# Reshaping a minibinder against a DNA repair methyltransferase

An aromatic phenylalanine ends the target's chain, on a loop that forms part of the binding site. The target is methylated-DNA--[protein]-cysteine S-methyltransferase from Bacteroidota, and the binder was a helical protein of 78 residues. Every structure and effect described here came from prediction, not measurement.

Target sequence: MEIICQKTIQTPLGEMIACAADQGICLLEFTDRKNIEKQFKSLSKVLNAEIVEKKHPHFIQLEKELKEYFEGKRQRFDVPLFTTGTEFQEKVWQLLCEIPMGEIRTYKQQSEFLGNPKAIRAVGTANGINKIAILIPCHRVIGSNGELVGYAGGTWRKQKLLELEKAILF

Starting binder: SPHEEMVRIAEEAIEAYAAGDLAGVFDALRRLYRLDIKYGGADPRLRRLQFEALELIKAGDPRAREVLEEIYRYVKSQ

This is the structural model for those sequences.
């Protein structure tokens, strides 16, 4: 049974919890997310791992990069990521990582970039189960009329992240 | 058409600015922003120009007019 490290991280938008395997950060979520225990159970089961409070070098890098991001000094994250999803989910999350800071896409555009314009709902679902908030930028995808729609950490945080990134005007 | 409406709104922003109607400028830029998201592909260059115009207007910087004219030319060329 593998060991996954966890650590609580304070941010300007609230408390987050991070998980790290040697391969990379595998979870980063706001602690007030409903059903966060299901995220931990899912992660532990998929990786056949016990999650324990423990130091990891990836947390040192993550905390530095998050601090720089919230200060407006960082546009890209270098800390390794380790995702655990279906082939479809992995493609969606990889496409999310291609959206630069300061840019947005619609759910329709993401389904078109995926090569499946009929997959708008499935893209939205995959965005919603993203376990690595901020670093996999699901907050950069919005509705076709400019509406924020939803965000696991709350739409108020989605608004704040987009404002910090200068990605929305109104 | 959506494109023709976007061109008209970009002109409206310039006219409002020339008239000193800053509320009219903000309203026109908001409408242009929403149409671009819906029909224009959420164009990052257009959004950067609009952000620049808004910042210059808030600062009282007269270069705002030049940026509003660039928005018009850019939208029209699309």
């Amino acid at each position: 049974m593998e060991i996954i490290c966890q650590k609580t991280i304070q941010t300007p938008l609230g408390e987050m919890i991070a998980c790290a395997a040697d391969q990379g950060i595998c979870l980063l979520e706001f602690t007030d997310r409903k059903n966060i225990e299901k995220q931990f159970k899912s992660l532990s089961k998929v990786l056949n791992a016990e999650i324990v409070e423990k130091k990891h070098p990836h947390f040192i890098q993550l905390e530095k990069e998050l601090k720089e991001y919230f200060e407006g000094k960082r546009q890209r994250f270098d800390v390794p990521l380790f995702t655990t999803g279906t082939e479809f989910q992995e493609k969606v999350w990889q496409l999310l990582c291609e959206i630069p800071m300061g840019e947005i896409r619609t759910y329709k555009q993401q389904s078109e970039f995926l090569g499946n314009p009929k997959a708008i709902r499935a893209v939205g679902t995959a965005n919603g189960i993203n376990k690595i908030a901020i670093l996999i930028p699901c907050h950069r995808v919005i509705g076709s009329n400019g509406e924020l729609v939803g965000y696991a950490g709350g739409t108020w945080r989605k608004q704040k992240l987009l404002e910090l990134e200068k990605a929305i005007l109104f | 058409s959506p494109h023709e409406e976007m061109v008209r709104i970009a002109e409206e922003a310039i006219e409002a600015y020339a008239a000193g109607d800053l509320a009219g400028v903000f309203d026109a830029l908001r409408r242009l922003y929403r149409l671009d998201i819906k029909y224009g592909g959420a164009d990052p260059r257009l959004r950067r120009l609009q952000f620049e115009a808004l910042e210059l207007i808030k600062a009282g910087d007269p270069r705002a007019r030049e940026v509003l004219e660039e928005i018009y030319r850019y939208v029209k060329s699309q």

Each round made replacements in the parent sequence, the best design up to that point, and was compared with it. All replacements were in the binder, and all residues numbered above 100 belong to the target.

## Helices 2 and 3 and the surrounding surface

Round 1 changed Lys38 to Asp and Phe51 to Gln. Lys38, on helix 2, had hydrogen-bonded to the target's Asn145 and, backbone to backbone, to Ser144. Phe51, on helix 3, had rested on Lys166 and Leu169. The variant was predicted to bind far more loosely than the parent. No reliable pose emerged, and either the charge reversal or the lost ring could have been responsible.

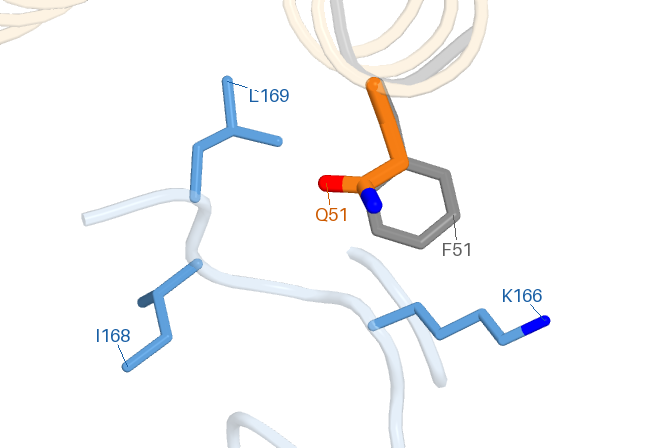
Phe51 to Gln, overlaid on the parent's pose near Lys166, Ile168 and Leu169, with the old side chain gray, the new one orange and target residues blue. Throughout, dashed lines are the polar contacts of just the one model drawn; a bond that most other predictions lack is treated as absent in the text.

Round 2 combined Tyr33 to Phe, Leu54 to Ala and Glu55 to Asp. Tyr33 had lain against the target's Ile168, Leu169 and Phe170, Leu54 had met Leu169 and Phe170, and Glu55 had grazed Lys166. Together, the replacements shifted predicted binding unfavorably. The pose was uncertain, but each removed atoms facing the target's tail, perhaps loosening the fit.

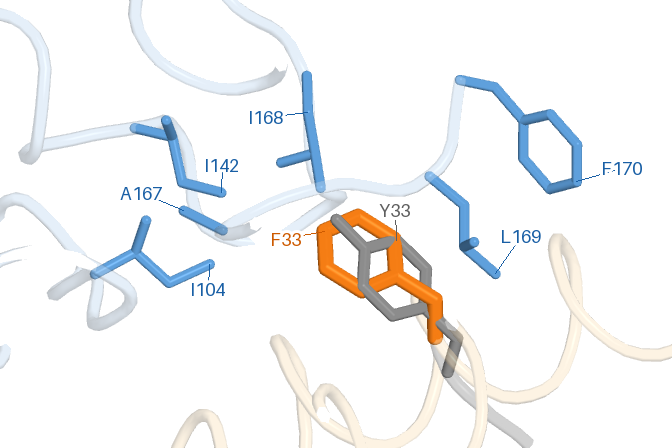
Tyr33 to Phe, with the target's Ile104, Ile142 and Ala167 through Phe170.

Round 3 changed Ile37 to Gln on helix 2, where isoleucine had nestled among the target's Ile104, Ile142, Ser144 and Gly146. The model suggested much lower affinity and could not place the binder with confidence. A polar amide probably suited the two target isoleucines poorly, since burying it costs hydrogen bonds to water.

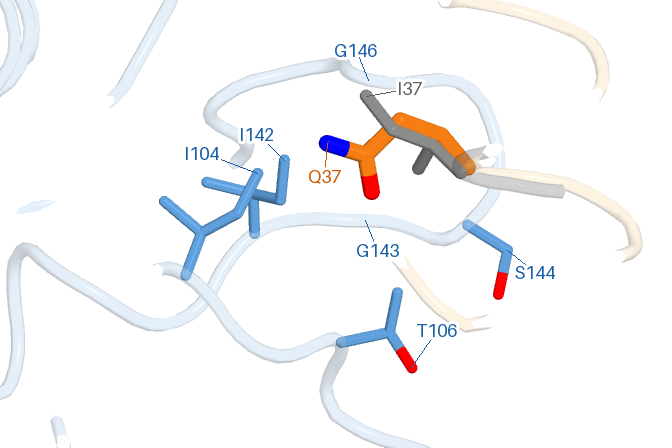
Ile37 to Gln, overlaid on the parent's pose near Ile104, Ile142, Ser144 and Gly146.

Round 4 changed Glu15 to Arg, at a helix 1 position with no lasting target contact. By the model's reckoning, the variant was about as good a binder as the parent, which was retained. Arginine found no steady partner either, which likely explained why the charge reversal mattered so little.

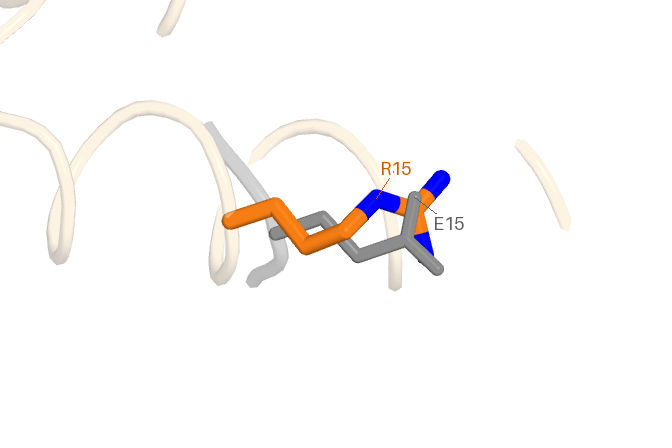
Glu15 to Arg, with no target residue close enough to be drawn.

Round 5 paired Arg30 to Gln with Phe51 to Asp. Arg30, on helix 2, had leaned on the target's Phe170, and Phe51 on Lys166 and Leu169. When the pair was modeled, the complex was greatly destabilized and had no dependable pose. Arginine can stack on an aromatic ring and phenylalanine can shield a leucine from water, so either loss might have mattered.

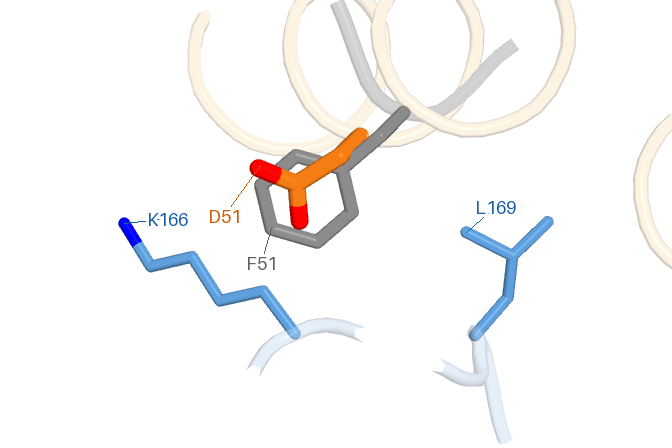
Phe51 to Asp beside the target's Lys166 and Leu169.

## The connecting loop and its flanking helices

Round 6 changed Arg30 to Ile and Gly41 to Gln. Arg30 had contacted the target's Phe170, while the backbone of Gly41, in the loop between helices 2 and 3, had hydrogen-bonded to Gln109. Binding was predicted to be looser, and the pose was unresolved. Glycine permits turns that other residues resist, but loop strain could not be separated from the loss of arginine.

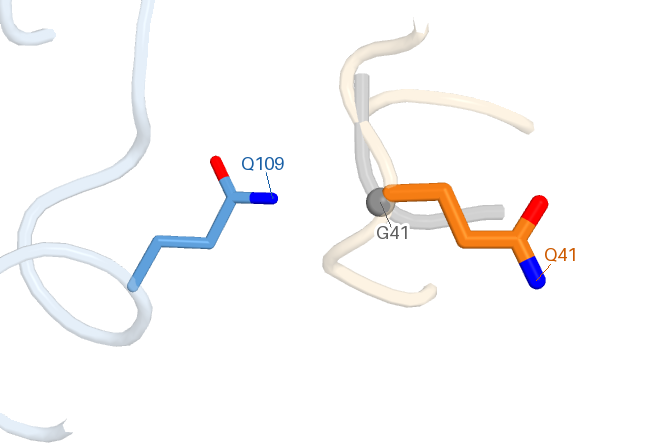
Gly41 to Gln near the target's Gln109.

Round 7 introduced Leu29 to Phe on helix 2 and Arg47 to His on helix 3. Leu29 had only brushed the target's Phe170. Arg47 had lain against Ile104 and Leu169 and hydrogen-bonded to the backbone of Ala167. The pair shifted predicted binding favorably and entered the parent sequence. Phe29 now reached Phe170, while His47 contacted Ala167 and Ile168 and hydrogen-bonded to the backbones of Lys166 and Ala167. Either the aromatic contact or the new grip on the tail could have helped.

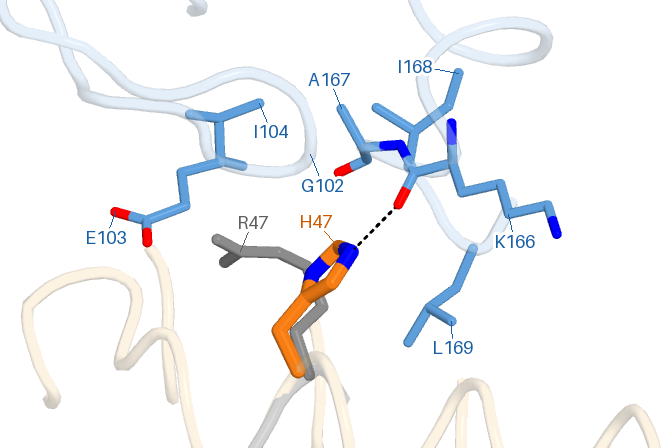
Arg47 to His, with the target's Ile104 and Lys166 through Leu169.

Round 8 changed Gly41 to Phe and His47 to Met, at positions that had hydrogen-bonded to the target's Gln109 and to the backbone of its tail, respectively. The model suggested far lower affinity and gave no trustworthy pose. Methionine lacks histidine's hydrogen-bonding nitrogens, and a bulky ring may also have distorted the loop.

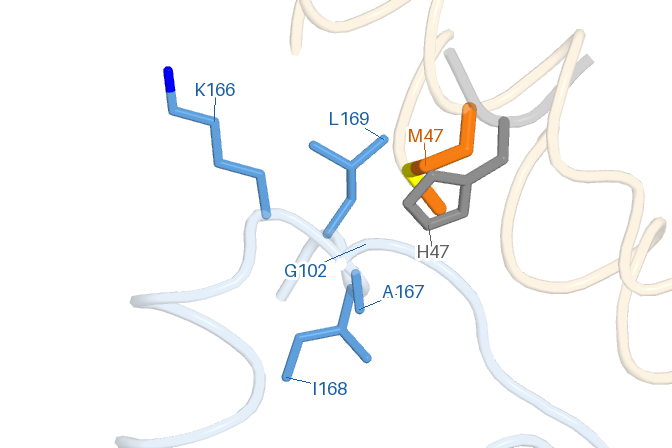
His47 to Met near the target's Lys166 through Leu169.

Round 9 changed Ala42 to Val, where alanine had touched the target's Ile104. By the model's reckoning, this was a weaker binder than the parent. Val42 still met Ile104 and made a backbone hydrogen bond to Gln109, but Gly41 lost its bond to Gln109 and Ile37 lost contact with Ile104. In this setting, the branched side chain seemed to displace its neighbors.

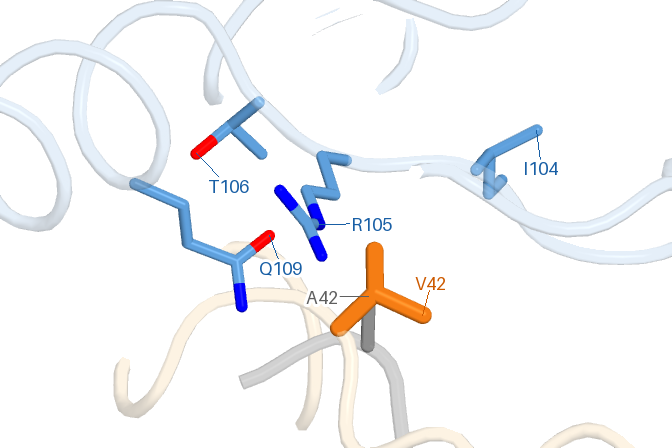
Ala42 to Val, with the target's Ile104, Arg105, Thr106 and Gln109.

## Helix 2 and the target's tail

Round 10 changed Arg34 to Tyr, where arginine had only skimmed the target's Asn145. When this was modeled, the complex was stabilized, and Tyr34 joined the parent sequence. Its ring lay against Gly146 and Phe170. Glycine leaves its backbone open to a flat ring, so tyrosine probably helped by bridging that loop and the target's last residue.

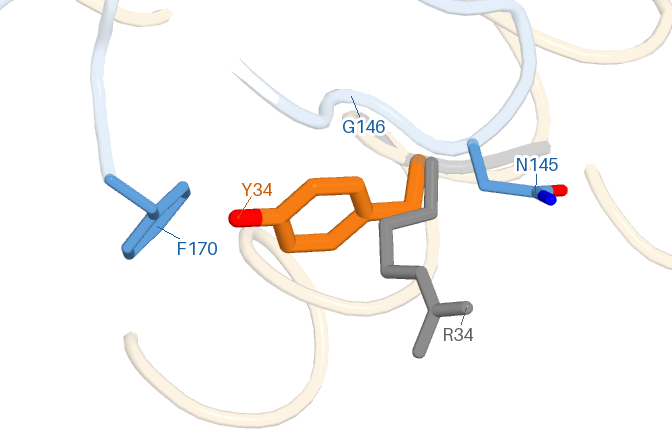
Arg34 to Tyr, with the target's Asn145, Gly146 and Phe170.

Round 11 combined Arg30 to Met with Gln50 to Trp. Arg30 had rested on the target's Phe170, and Gln50, on helix 3, on Leu169. The variant was predicted to bind far more loosely, with no settled pose. Extra hydrophobicity was apparently not enough: tryptophan may have been too large, or arginine's flat, charged tip may have been missed.

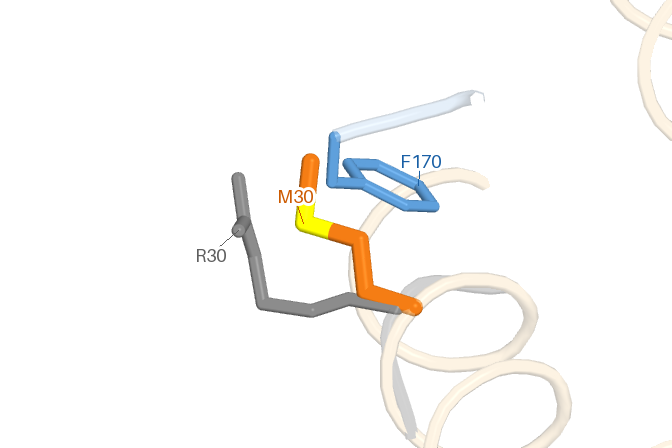
Arg30 to Met, overlaid on the parent's pose beside Phe170.

## Around the target's Ile104 and Gln109

Round 12 changed Ala42 to Val and His47 to Arg. In the current parent, both old residues had contacted the target's Ile104. The pair shifted predicted binding sharply for the worse. Val42 touched Ile104 and Gln109, and Arg47 touched Ile104 and hydrogen-bonded to the backbone of Ala167. Ile37 again lost Ile104, a possible sign of crowding.

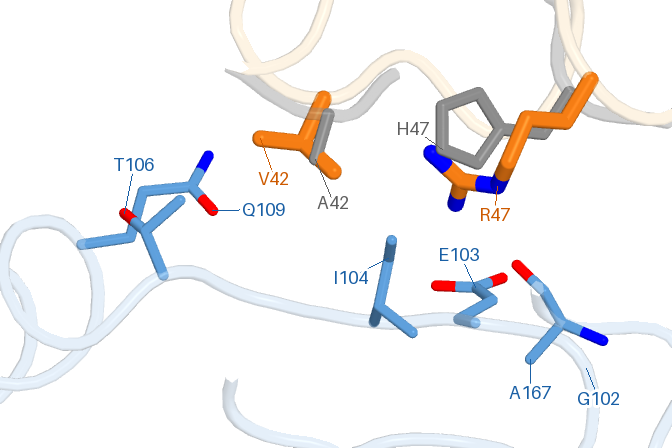
His47 to Arg and Ala42 to Val, with the target's Ile104, Gln109 and Ala167.

Round 13 paired Gly41 to Ser with Ala42 to Val. Gly41 had hydrogen-bonded to the target's Gln109, and Ala42 had met Ile104. The model suggested much lower affinity. Yet the backbones of both Ser41 and Gly40 bonded to Gln109, and Val42 contacted Ile104 and Gln109. These contacts did not explain the drop.

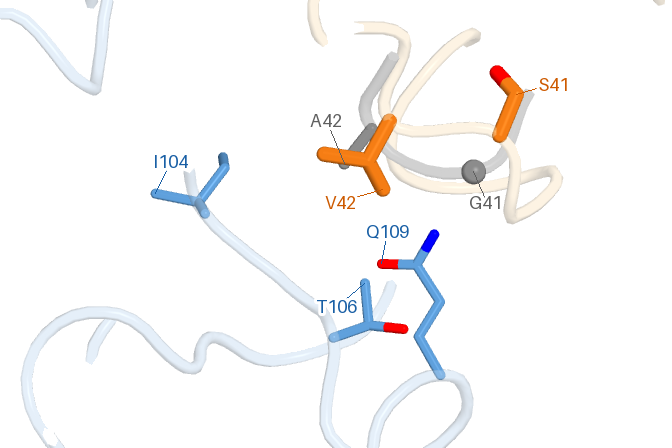
Ala42 to Val and Gly41 to Ser, with the target's Ile104, Thr106 and Gln109.

Round 14 brought together Gly41 to Ser, Ala42 to Val and His47 to Arg. Gly41 had bonded to the target's Gln109, and the other two had touched Ile104. By the model's reckoning, this was a stronger binder, and all three replacements were carried forward. Val42 now lay against Arg105, Gln109 and Phe113, Ser41 only grazed Gln109, and Arg47 rested on Ile104. Phe29 loosened its contact with Phe170, and Ile37 left Ser144.

Omitting either Ser41 or Arg47, as in the previous two rounds, had given a large predicted loss. Together, they may have let valine move off Ile104 and onto a new surface that included the nonpolar Phe113. A replacement's value can depend on its partners.

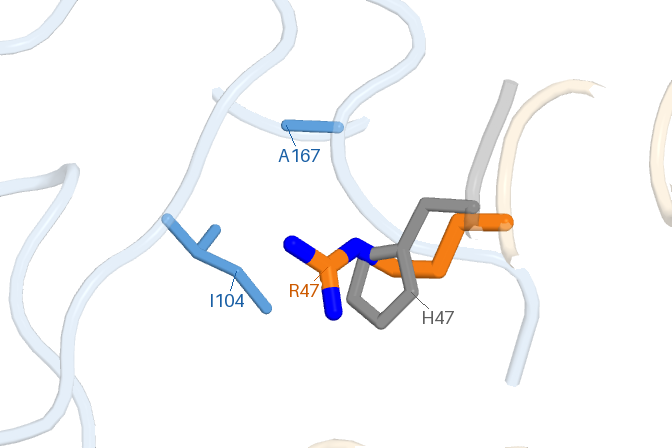
His47 to Arg, with the target's Ile104 and Ala167.

Round 15 changed Phe29 to Glu and Arg47 to Lys. Phe29 had been at the fringe of the target's Phe170, and Arg47 against Ile104. When the pair was modeled, the complex was strongly destabilized. Glu29 stayed marginal, while Lys47 contacted Ala167 and hydrogen-bonded to the backbone of Gly102. Val42 slid from Arg105 and Phe113 back to Ile104, and Lys38 lost its bond to Asn145. New contacts from Ser41 to Gln109 and Leu54 to Phe170 apparently could not compensate.

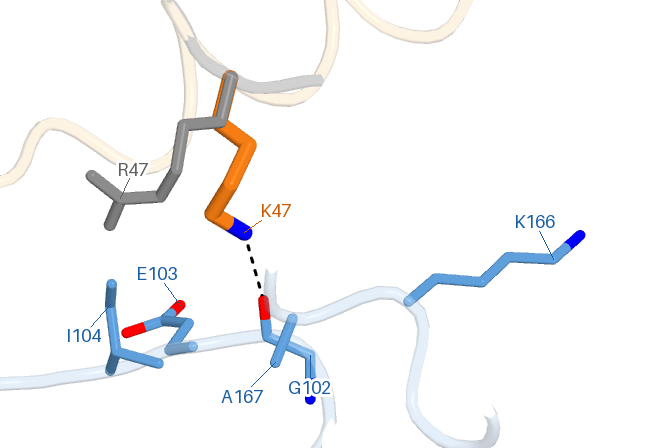
Arg47 to Lys, with the target's Gly102, Ile104 and Ala167.

## Around the target's Leu169 and Phe170

Round 16 combined Phe29 to His, Arg30 to Ala and Ser41 to Gly. Arg30 had pressed on the target's Phe170, while Phe29 and Ser41 had lightly touched Phe170 and Gln109, respectively. Binding was predicted to be far looser, and no reliable pose was found. The variant both trimmed a partner of Phe170 and recreated the loop of round 12, and either might have hurt.

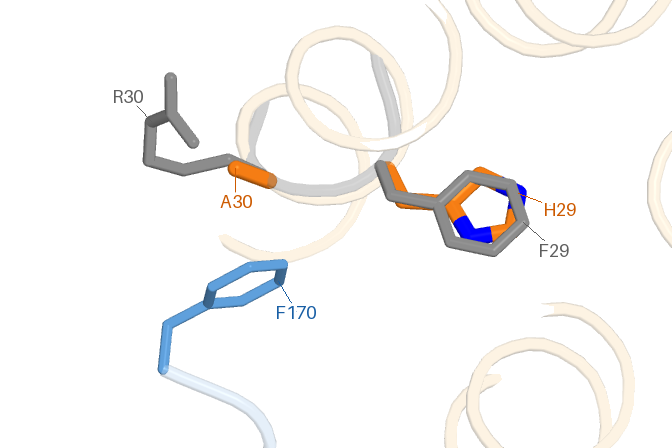
Arg30 to Ala and Phe29 to His, overlaid on the parent's pose beside Phe170.

Round 17 changed Val42 to Gly, Phe51 to Glu and Glu66 to Arg. Val42 had met the target's Arg105, Gln109 and Phe113, and Phe51 had covered Lys166, Ile168 and Leu169. Glu66, on helix 4, had no regular partner on the target. The set shifted predicted binding very unfavorably and left the pose in doubt. Removing nonpolar cover from two patches at once was a plausible cause.

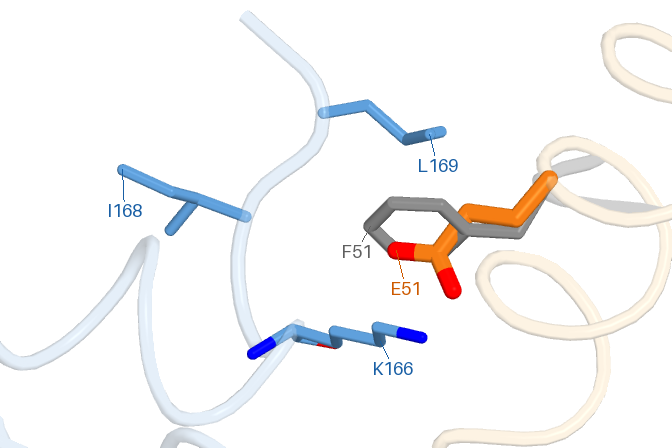
Phe51 to Glu, overlaid on the parent's pose near Lys166, Ile168 and Leu169.

Round 18 changed Tyr33 to Ile and Tyr34 to Glu. Tyr33 had spanned the target's Ile168, Leu169 and Phe170 and hydrogen-bonded to the backbone of Leu169. Tyr34 had bridged Gly146 and Phe170. The model suggested far lower affinity and offered no convincing pose. Losing both rings probably left the hydrophobic tail poorly covered.

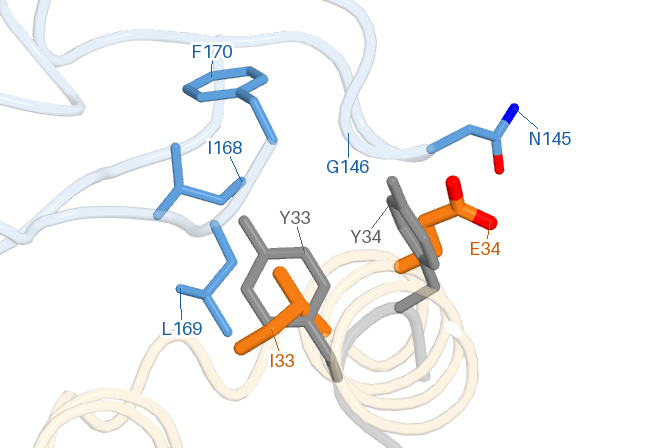
Tyr33 to Ile and Tyr34 to Glu, with the target's Asn145, Gly146 and Ile168 through Phe170.

## The interface as a whole

The best design was that of round 14, which had a confidently modeled interface and was predicted to bind far better than the start. It carried Leu29 to Phe, Arg34 to Tyr, Gly41 to Ser and Ala42 to Val, with the original Arg47 restored.

Final binder: SPHEEMVRIAEEAIEAYAAGDLAGVFDAFRRLYYLDIKYGSVDPRLRRLQFEALELIKAGDPRAREVLEEIYRYVKSQ

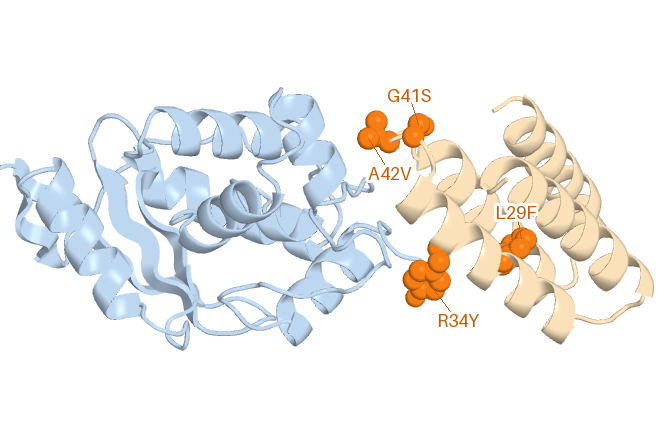
The final complex, with the target pale blue, the binder pale orange and side chains that differ from the start as orange spheres.

The predictions favored broad, largely aromatic cover for the target's Ile168, Leu169 and Phe170, supplied by the binder's Tyr33, Tyr34 and Phe51 with Arg30 and Gln50 alongside. Tyr34 was the clearest single gain, whereas the others were varied only in combinations. The target's Ile104 and Ile142 called for a nonpolar residue at binder position 37, and Lys38 gave Asn145 a hydrogen-bonding partner. Toward Arg105, Gln109 and Phe113, the model preferred the compact, branched Val42, but only together with Ser41 and Arg47.

The predictions argued against a polar amide at position 37 and against Val42 without both partners. Less directly, they disfavored polar or acidic residues at 51, bulky ones at 41, and giving up Arg30 or the tyrosine pair.